A binder for this site has to satisfy several kinds of chemistry at once. The surface offers exposed aromatic rings that reward close, greasy contact, charged side chains that punish a poor match, and open stretches of backbone that call for hydrogen bonds. The target is YoeB from Ligilactobacillus, an endoribonuclease that acts as the toxin of a toxin–antitoxin pair. The binder is a nanobody, which reaches the site with its three CDR loops and part of its framework.

Target sequence, YoeB: MKLNVTFTTNAWNQMTEVIRTDKRMAKQVIKLIDDTVRNPFSGLGKPEPLKMELQGFWSKRVDKKNRMVYRVTSEAIEIIAIKGHYE

Starting nanobody: QVQLVESGGGLVQAGDSLTLSCAASGRTSSIDLVGWFRQHPGKEREFVASIFRSNGRTYYADSVKGRFTISRDDVKNMVYLQMNSLKPEDTAVYYCAAWPRPRGYRPGNYPTYWGQGTQVTVSS

This is the structural model for those sequences.
Amino acid sequence: MKLNVTFTTNAWNQMTEVIRTDKRMAKQVIKLIDDTVRNPFSGLGKPEPLKMELQGFWSKRVDKKNRMVYRVTSEAIEIIAIKGHYE
Amino acid sequence: QVQLVESGGGLVQAGDSLTLSCAASGRTSSIDLVGWFRQHPGKEREFVASIFRSNGRTYYADSVKGRFTISRDDVKNMVYLQMNSLKPEDTAVYYCAAWPRPRGYRPGNYPTYWGQGTQVTVSS
């Protein structure tokens, strides 16, 4: 069974901006999300658990500059950011 | 506060089996996800397997699918990693990790708990 996908307001605003301004990145983010609902801890994007103030969250690589930061529950992946590189 | 202690590591030969155990103590009722990571010499930790307490769903890294099985005993607060058909490339320090069930969406409220690690060495 696939996990659900949720976005925080911040992550959703980033996604809508990327859809409008960078179609290549939008396609990469969608591909990454599709993989993550099946493989939340492995697969595309070199997933890793985050440390320090982001403990409990995971990171997958969108591109050289950008990471998708998300949390995993038994029901969903909860995306908090798709742009930027926190660490 | 949750404490995790791994056991069951050791030196084995290629093709052997080994079972790792992770004992959890403290405020374990908040824990939903428990998993195993491993660290090869000079490398970063990599995901091995995980299990959710809430629905029993399991996930495995591709490199271990079909050889490793994760399971749990909620009464004893134990999580196990049965490792079959071991290969020299499975040599690593194995860490148990646990994550609480998230409540809300803010970072910083969901500490990750890590054990100290147990060494598994597979000779050829």
């Amino acid at each position: 069974m696939k996990l659900n996908v949720t976005f925080t307001t911040n992550a959703w605003n980033q996604m809508t901006e990327v859809i409008r301004t960078d179609k290549r990145m939008a396609k990469q983010v969608i591909k990454l999300i599709d993989d993550t609902v099946r493989n939340p801890f492995s697969g595309l994007g070199k997933p890793e658990p985050l440390k320090m103030e982001l403990q409990g969250f995971w990171s997958k690589r969108v591109d050289k500059k950008n990471r998708m930061v998300y949390r995993v529950t038994s029901e969903a992946i909860e995306i908090i950011a798709i742009k930027g590189h926190y660490e | 506060q949750v404490q995790l202690v791994e056991s069951g590591g050791g030196l084995v030969q290629a093709g052997d089996s080994l079972t790792l155990s992770c004992a959890a103590s403290g405020r374990t009722s908040s824990i939903d996800l428990v998993g195993w990571f491993r660290q090869h010499p000079g490398k970063e930790r990599e995901f091995v397997a995980s299990i959710f307490r809430s629905n029993g769903r399991t996930y495995y890294a591709d490199s271990v699918k079909g050889r490793f099985t994760i399971s749990r005993d909620d009464v004893k607060n134990m999580v196990y990693l049965q490792m079959n058909s071991l290969k020299p490339e499975d040599t690593a320090v194995y860490y148990c990790a646990a994550w609480p069930r998230p409540r809300g969406y803010r970072p910083g409220n969901y500490p990750t708990y890590w054990g100290q690690g147990t060494q598994v060495t597979v000779s050829s």

On the target, the rings are F41, F57 and W58, the charges include R71 and E78, and S74 and G56 lie in loops. Every structure here is a model, and every gain, loss or tie is a computed estimate, not a measurement. Each round makes one substitution in the running best, which at first is the starting nanobody.

### Round 1: S50R

Problem: S50 is a small CDR2 residue. What happens when S50R puts a long, positively charged side chain there?

Solution: Predicted affinity falls sharply, so the starting nanobody remains the running best. In its model, S50 sits against the target's F41. The model of the variant is too uncertain to show what R50 touches. A likely reason is size: arginine needs far more room than serine beside that ring.

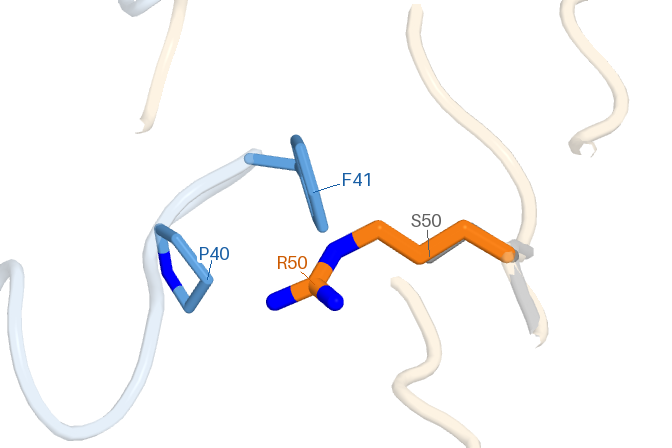
S50R in close-up, laid onto the earlier design's pose, with the old side chain gray, the new one orange and the target's P40 and F41 blue. Dashes in these pictures mark polar contacts in a single prediction; the text goes by what most predictions agree on, which may be fewer bonds.

### Round 2: Y59L

Problem: Y59, also in CDR2, is a large aromatic residue. Can leucine, greasy but without a ring, stand in for it?

Solution: Y59L is expected to hurt binding badly, and it is not kept. Y59 lies against P40 and F41 of the target, while L59 has no reliably modelled contacts. The loss plausibly reflects the missing ring, since leucine offers less surface to a proline and a phenylalanine.

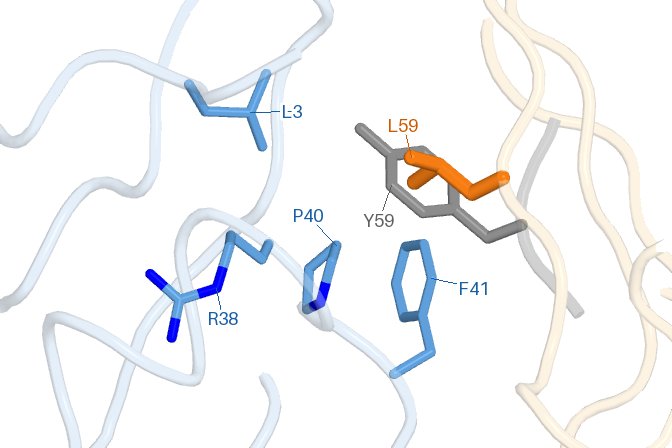
Y59L in close-up, with the target's L3, R38, P40 and F41.

### Round 3: P102S

Problem: P102 belongs to CDR3, the longest loop. What does P102S do, trading a rigid, nonpolar residue for a small polar one?

Solution: The variant underperforms in silico by a wide margin, and the running best stands. P102 rests on the target's R71 and T73, and the prediction gives no dependable placement for S102. Serine is smaller and more polar, so it probably fills that contact less well.

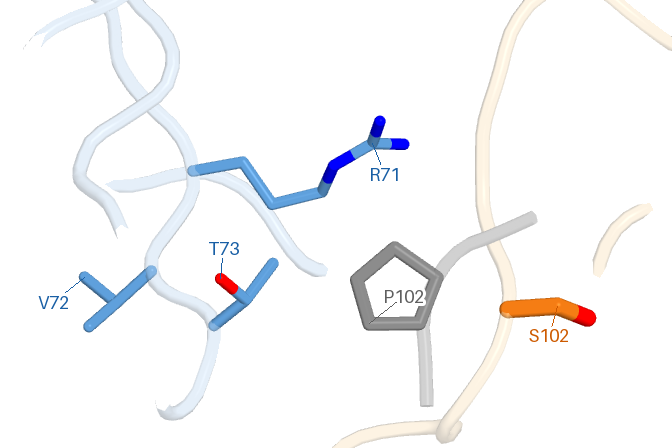
P102S in close-up, laid onto the earlier design's pose, with the target's R71, V72 and T73.

### Round 4: G104A

Problem: G104A adds a single methyl group in CDR3. Does so small a change matter?

Solution: It does: the substitution is predicted to diminish binding, and it is dropped. The backbone of G104 hydrogen-bonds to the target's R71. Alanine has a backbone too, but the model cannot say with confidence whether A104 keeps the bond. Glycine is the most flexible residue, and the loop may depend on that freedom here.

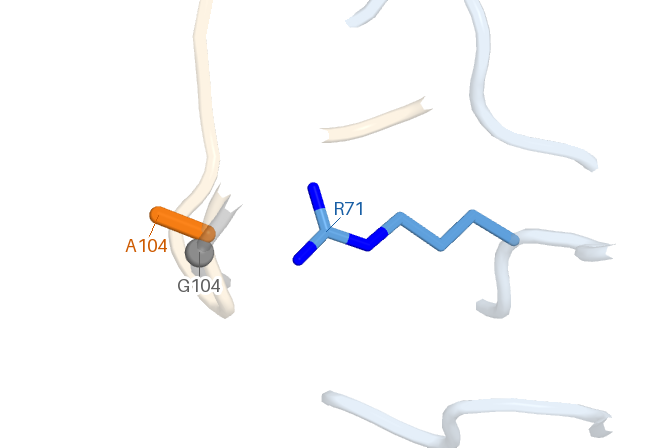
G104A in close-up, with the target's R71.

### Round 5: P102Q

Problem: Position 102 comes up again, this time with a longer polar side chain. Does P102Q fare differently from serine?

Solution: The modelled interaction gets weaker again, though the drop is less severe than with serine. The running best is still the starting nanobody. P102's contact with R71 and T73 is once more replaced by an uncertain pose. Glutamine is larger than serine, so small size cannot be the whole story; polarity is a reason that fits both.

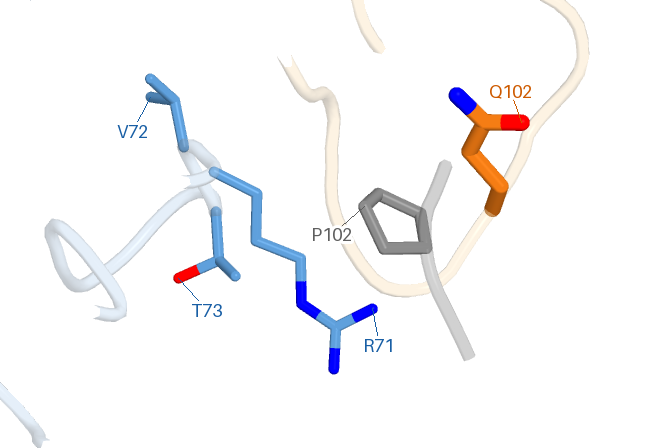
P102Q in close-up, with the target's R71, V72 and T73.

### Round 6: R57P

Problem: R57 is a charged residue in CDR2. What follows when R57P replaces it with proline?

Solution: Predicted affinity drops steeply, and the substitution is discarded. R57 lies along the target's M1 in the running best, whereas P57 cannot be placed reliably. Proline restricts the backbone, so it may disturb the loop itself as well as removing the arginine side chain.

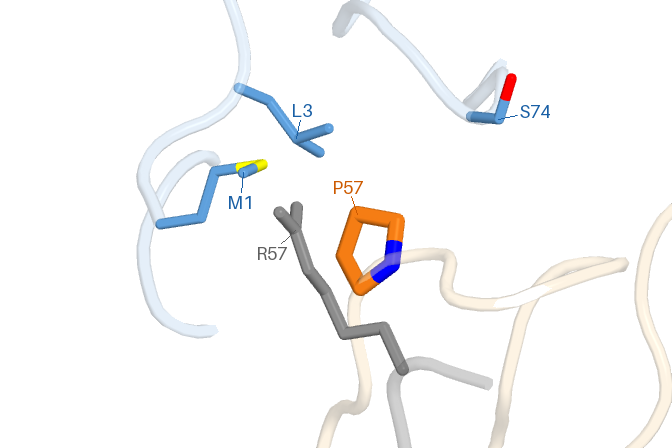
R57P in close-up, with the target's M1, L3 and S74.

### Round 7: S54H

Problem: S54 is a small polar residue in CDR2. Can histidine, polar but much bulkier, take its place?

Solution: S54H is expected to hurt binding a great deal, and the running best does not change. The side chain of S54 hydrogen-bonds to the target's S74, and no trustworthy contact can be read for H54. Histidine can also form hydrogen bonds, so its extra bulk is the likelier trouble.

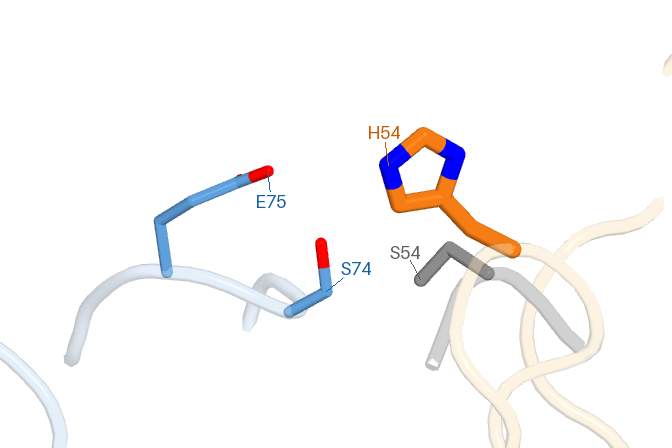
S54H in close-up, with the target's S74 and E75.

### Round 8: P102T

Problem: Threonine is polar like serine but carries an extra methyl group. Does P102T suit the spot better?

Solution: No: the computed binding is far weaker than the running best's, and proline stays. The contact with R71 and T73 again gives way to a pose too doubtful to interpret. Serine, glutamine and threonine differ in size, but all are polar and none has proline's rigid ring, which may be what this position uses.

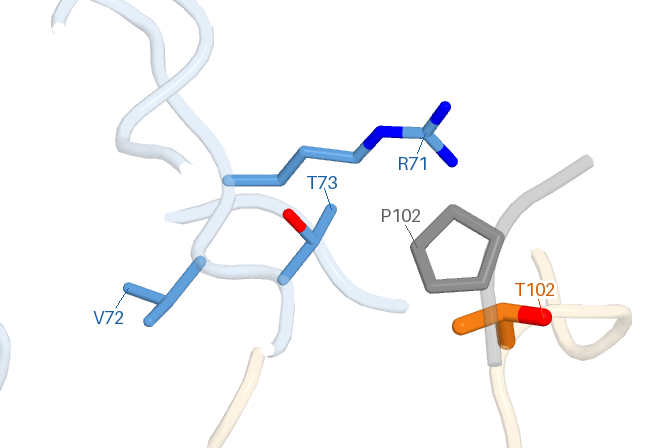
P102T in close-up, with the target's R71, V72 and T73.

### Round 9: R101Q

Problem: R101, next door in CDR3, is positively charged. What does R101Q do by removing the charge and keeping a polar side chain?

Solution: The variant is predicted to bind much more weakly, so R101 is retained. This is hard to explain from the interface: R101 makes no lasting contact with the target, and Q101 is not placed with confidence. The contacts give no reason for the loss.

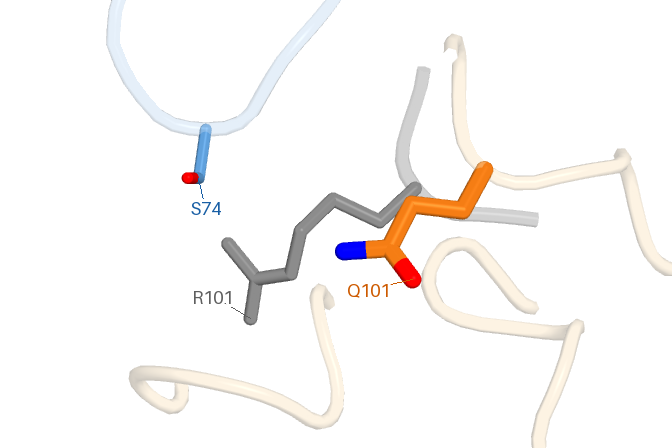
R101Q in close-up, with the target's S74.

### Round 10: Y110N

Problem: Y110 sits late in CDR3. What happens when Y110N swaps its large ring for a short polar side chain?

Solution: Predicted affinity rises, and the substitution is carried forward: the running best now has N110. Y110 lay against the target's R71. In the new model that contact is gone, and the backbone of N110 hydrogen-bonds with the backbone of G56. The smaller side chain may let the loop sit closer to the target there.

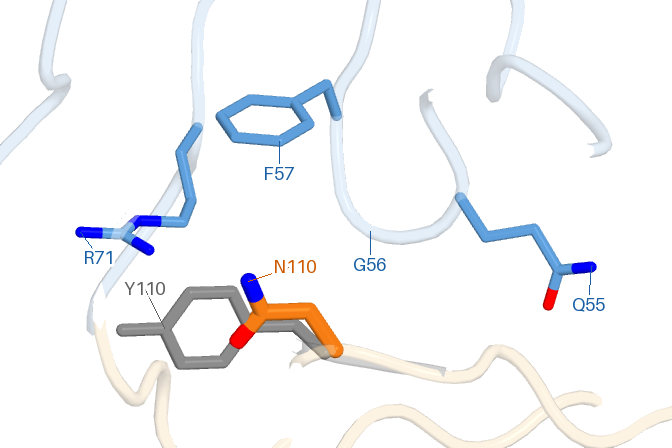
Y110N in close-up, with the target's Q55, G56, F57 and R71.

### Round 11: P107N

Problem: P107 is another CDR3 proline. Does P107N, which brings in a polar amide, improve on it?

Solution: It is predicted to diminish binding strongly, and the running best keeps P107. There, P107 rests against the target's E53; where N107 would sit is unclear. Asparagine lacks proline's rigid ring, and a looser loop is one possible cause.

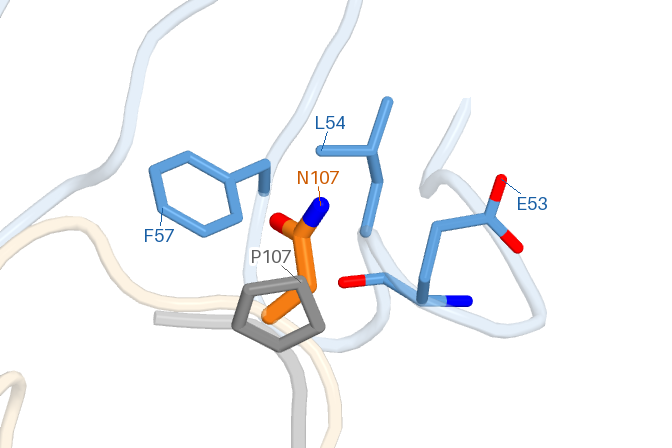
P107N in close-up, with the target's E53, L54 and F57.

### Round 12: P111R

Problem: P111 neighbors the new N110. What does P111R do, with its long, positively charged side chain?

Solution: The variant outperforms the running best in silico and replaces it, so N110 and R111 now go forward together. The gain does not come from an obvious new contact at position 111, where proline and arginine alike only graze the target's Q55. The visible change is next door: the side chain of N110 now hydrogen-bonds to R71. That bond may contribute to the improvement.

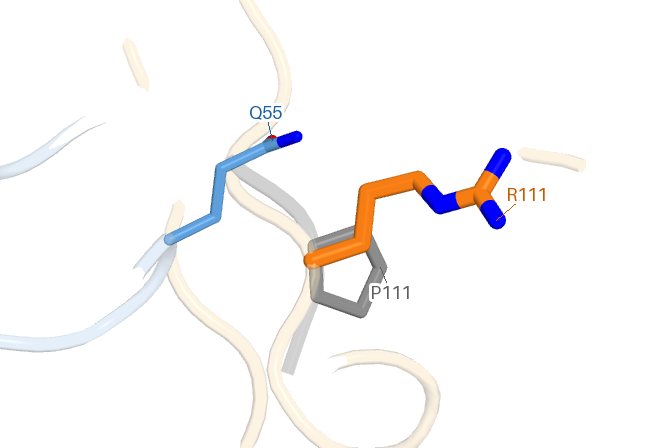
P111R in close-up, with the target's Q55.

### Round 13: F52I

Problem: F52 is a CDR2 aromatic. Is F52I, greasy but ringless, an adequate substitute?

Solution: The modelled interaction gets much weaker, and F52 stays. In the running best it covers F41, V72, T73 and S74 of the target, a broad patch for one side chain. I52 has no confidently modelled contacts. Isoleucine is smaller and has no flat ring, so it probably covers less of that patch.

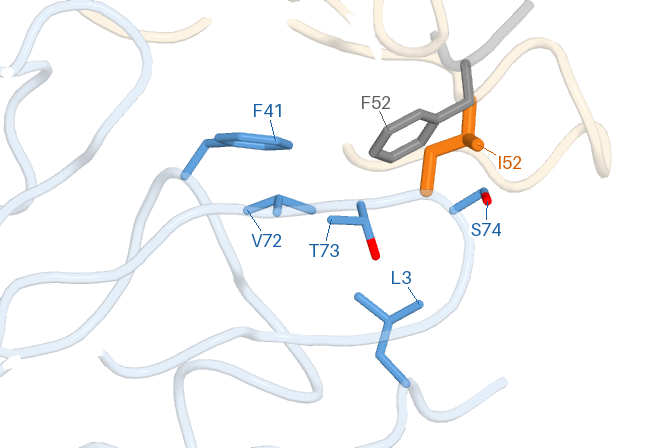
F52I in close-up, with the target's L3, F41, V72, T73 and S74.

### Round 14: R57S

Problem: Position 57 returns, now with a small polar residue in place of arginine. What does R57S cost or gain?

Solution: Predicted affinity holds about level, so the running best is left as it was. That is surprising, because R57 touches M1 and its side chain hydrogen-bonds to the backbone of S74, while S57 has no steady contact at all. Those contacts seem to add little to the prediction. The heavy loss with proline in round 6 therefore looks more like a backbone problem than a missing arginine.

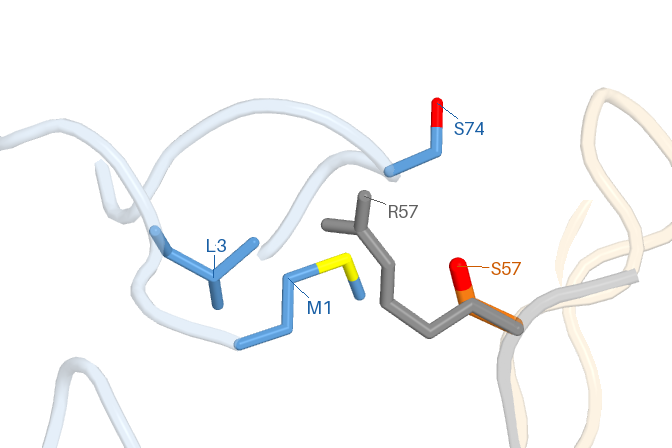
R57S in close-up, with the target's M1, L3 and S74.

### Round 15: N55T

Problem: N55 is a polar CDR2 residue. Can threonine, also polar but branched, replace it?

Solution: N55T underperforms in silico, and N55 is kept. The local contacts are slight either way: N55 just reaches S74 and E75, and T55 just reaches S74. Elsewhere the binder's Y105 even gains contact with the target's E78. The contacts do not account for the loss.

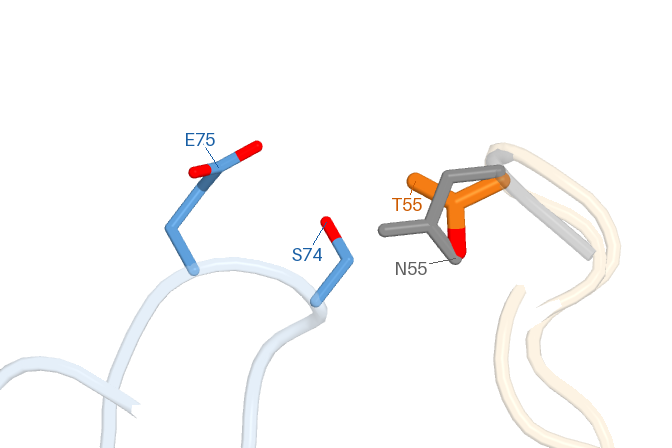
N55T in close-up, with the target's S74 and E75.

### Round 16: P107V

Problem: If a polar residue at 107 is one test, a greasy one is another. How does P107V compare?

Solution: The substitution is expected to hurt, and proline remains. Its contact with E53 thins to a light touch when valine takes over. Valine is nonpolar, as proline is, so greasiness alone does not seem to be enough; the rigid ring may matter more.

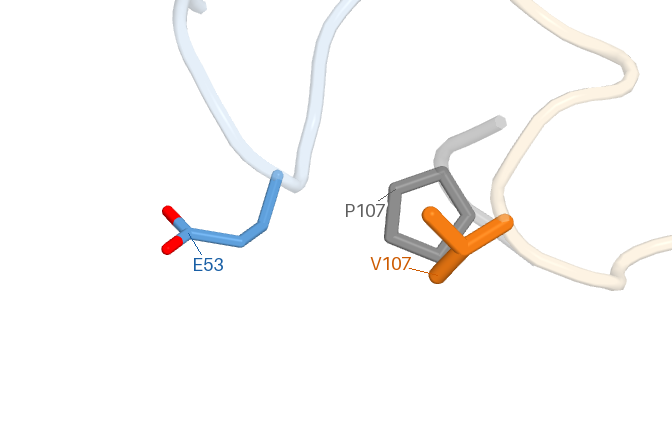
P107V in close-up, with the target's E53.

### Round 17: T112V

Problem: T112 sits near the end of CDR3. T112V keeps the branched shape but replaces the hydroxyl with a methyl. What is the effect?

Solution: The change is predicted to boost binding and joins N110 and R111 in the running best. The backbone hydrogen bond from position 112 to Q55 survives. The side chain's bond to the backbone of G56 is lost, as is a contact between the binder's W114 and P49, but V112 now lies against Q55. Nonpolar contact may repay those losses, though the list of contacts alone does not prove it.

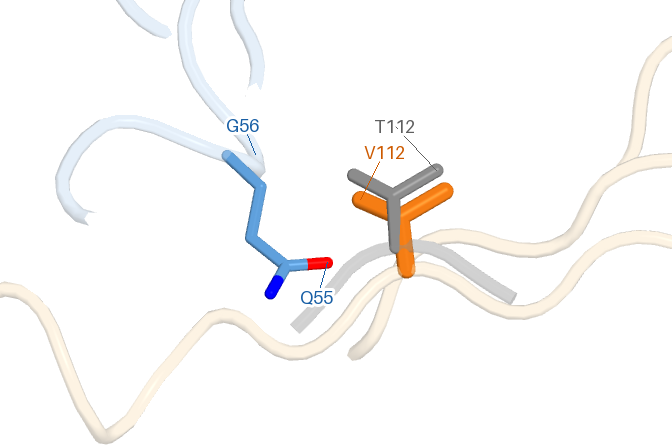
T112V in close-up, with the target's Q55 and G56.

### Round 18: P107D

Problem: Can position 107 take a negatively charged residue, as in P107D?

Solution: Predicted affinity falls, and P107 is kept. By now the proline only brushes E53, and D107 has no steady contact. The larger change is at the binder's Y105, which loses its contact with R71 and its hydrogen bond to E78. Replacing the proline may let the loop shift and carry Y105 away.

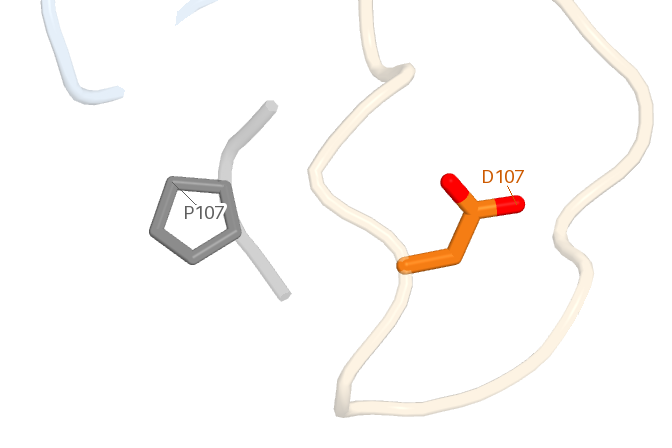
P107D in close-up, with the old binder laid onto the new pose and no target residue near enough to be drawn.

### Round 19: P107T

Problem: Threonine is small, branched and uncharged. Does P107T do better at this position?

Solution: The variant is predicted to bind less well than the running best, so it is not adopted. T107 does gain contact with L54 and F57, but Y105 again loses its hydrogen bond to E78. Asparagine, valine, aspartate and threonine all fall short here, and what they share is the absence of proline's rigid ring.

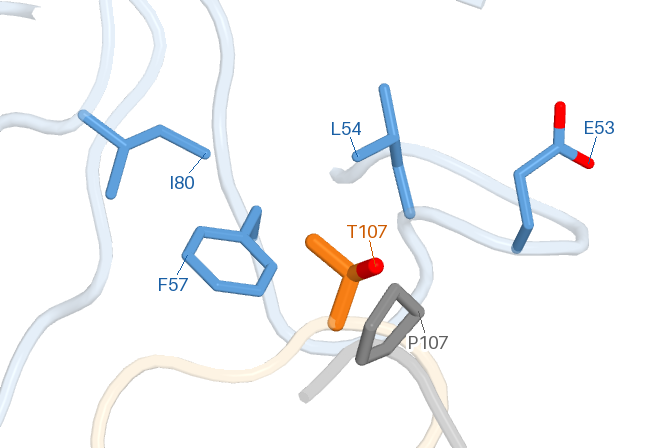
P107T in close-up, with the target's E53, L54, F57 and I80.

### The final design

The overall best is the starting nanobody with Y110N, P111R and T112V, and it is predicted to bind far better than the start. Each substitution is judged on top of the previous ones, so how each would act alone is not known.

Final nanobody: QVQLVESGGGLVQAGDSLTLSCAASGRTSSIDLVGWFRQHPGKEREFVASIFRSNGRTYYADSVKGRFTISRDDVKNMVYLQMNSLKPEDTAVYYCAAWPRPRGYRPGNNRVYWGQGTQVTVSS

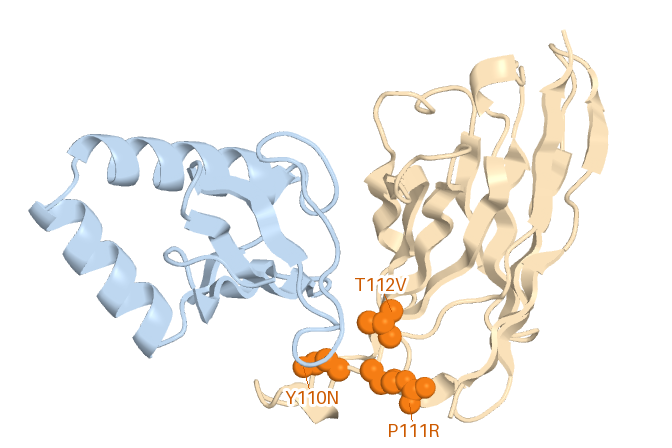
The whole final complex, with the target pale blue, the binder pale orange and the side chains that differ from the start as orange spheres.

### What this target wants from a binder

The predictions favor aromatic side chains against the target's greasy surface. F52 and Y59 meet F41 and its neighbors, and both lose heavily when a ringless residue replaces them. Beside them, S50 and S54 favor staying small; arginine and histidine, the bulkier residues tried there, are predicted to hurt.

In CDR3, P102 lies on R71 and T73, and three polar replacements all weaken the prediction. P107 touches little in the final model, yet four varied replacements fall short, so its likely role is to shape the loop. G104 favors glycine over alanine, with its backbone bonded to R71. Y105 is not tested directly, but in the final model it reaches T8, R71, E78 and I80.

The three gains cluster at the end of CDR3: asparagine at 110, where its side chain bonds to R71; arginine at 111, for reasons the contacts leave open; and valine at 112, against Q55.

The predictions advise against proline at 57, although serine is tolerated there. They also favor keeping N55 and R101, even though the contacts do not show why. A residue with little visible contact can still matter to the prediction.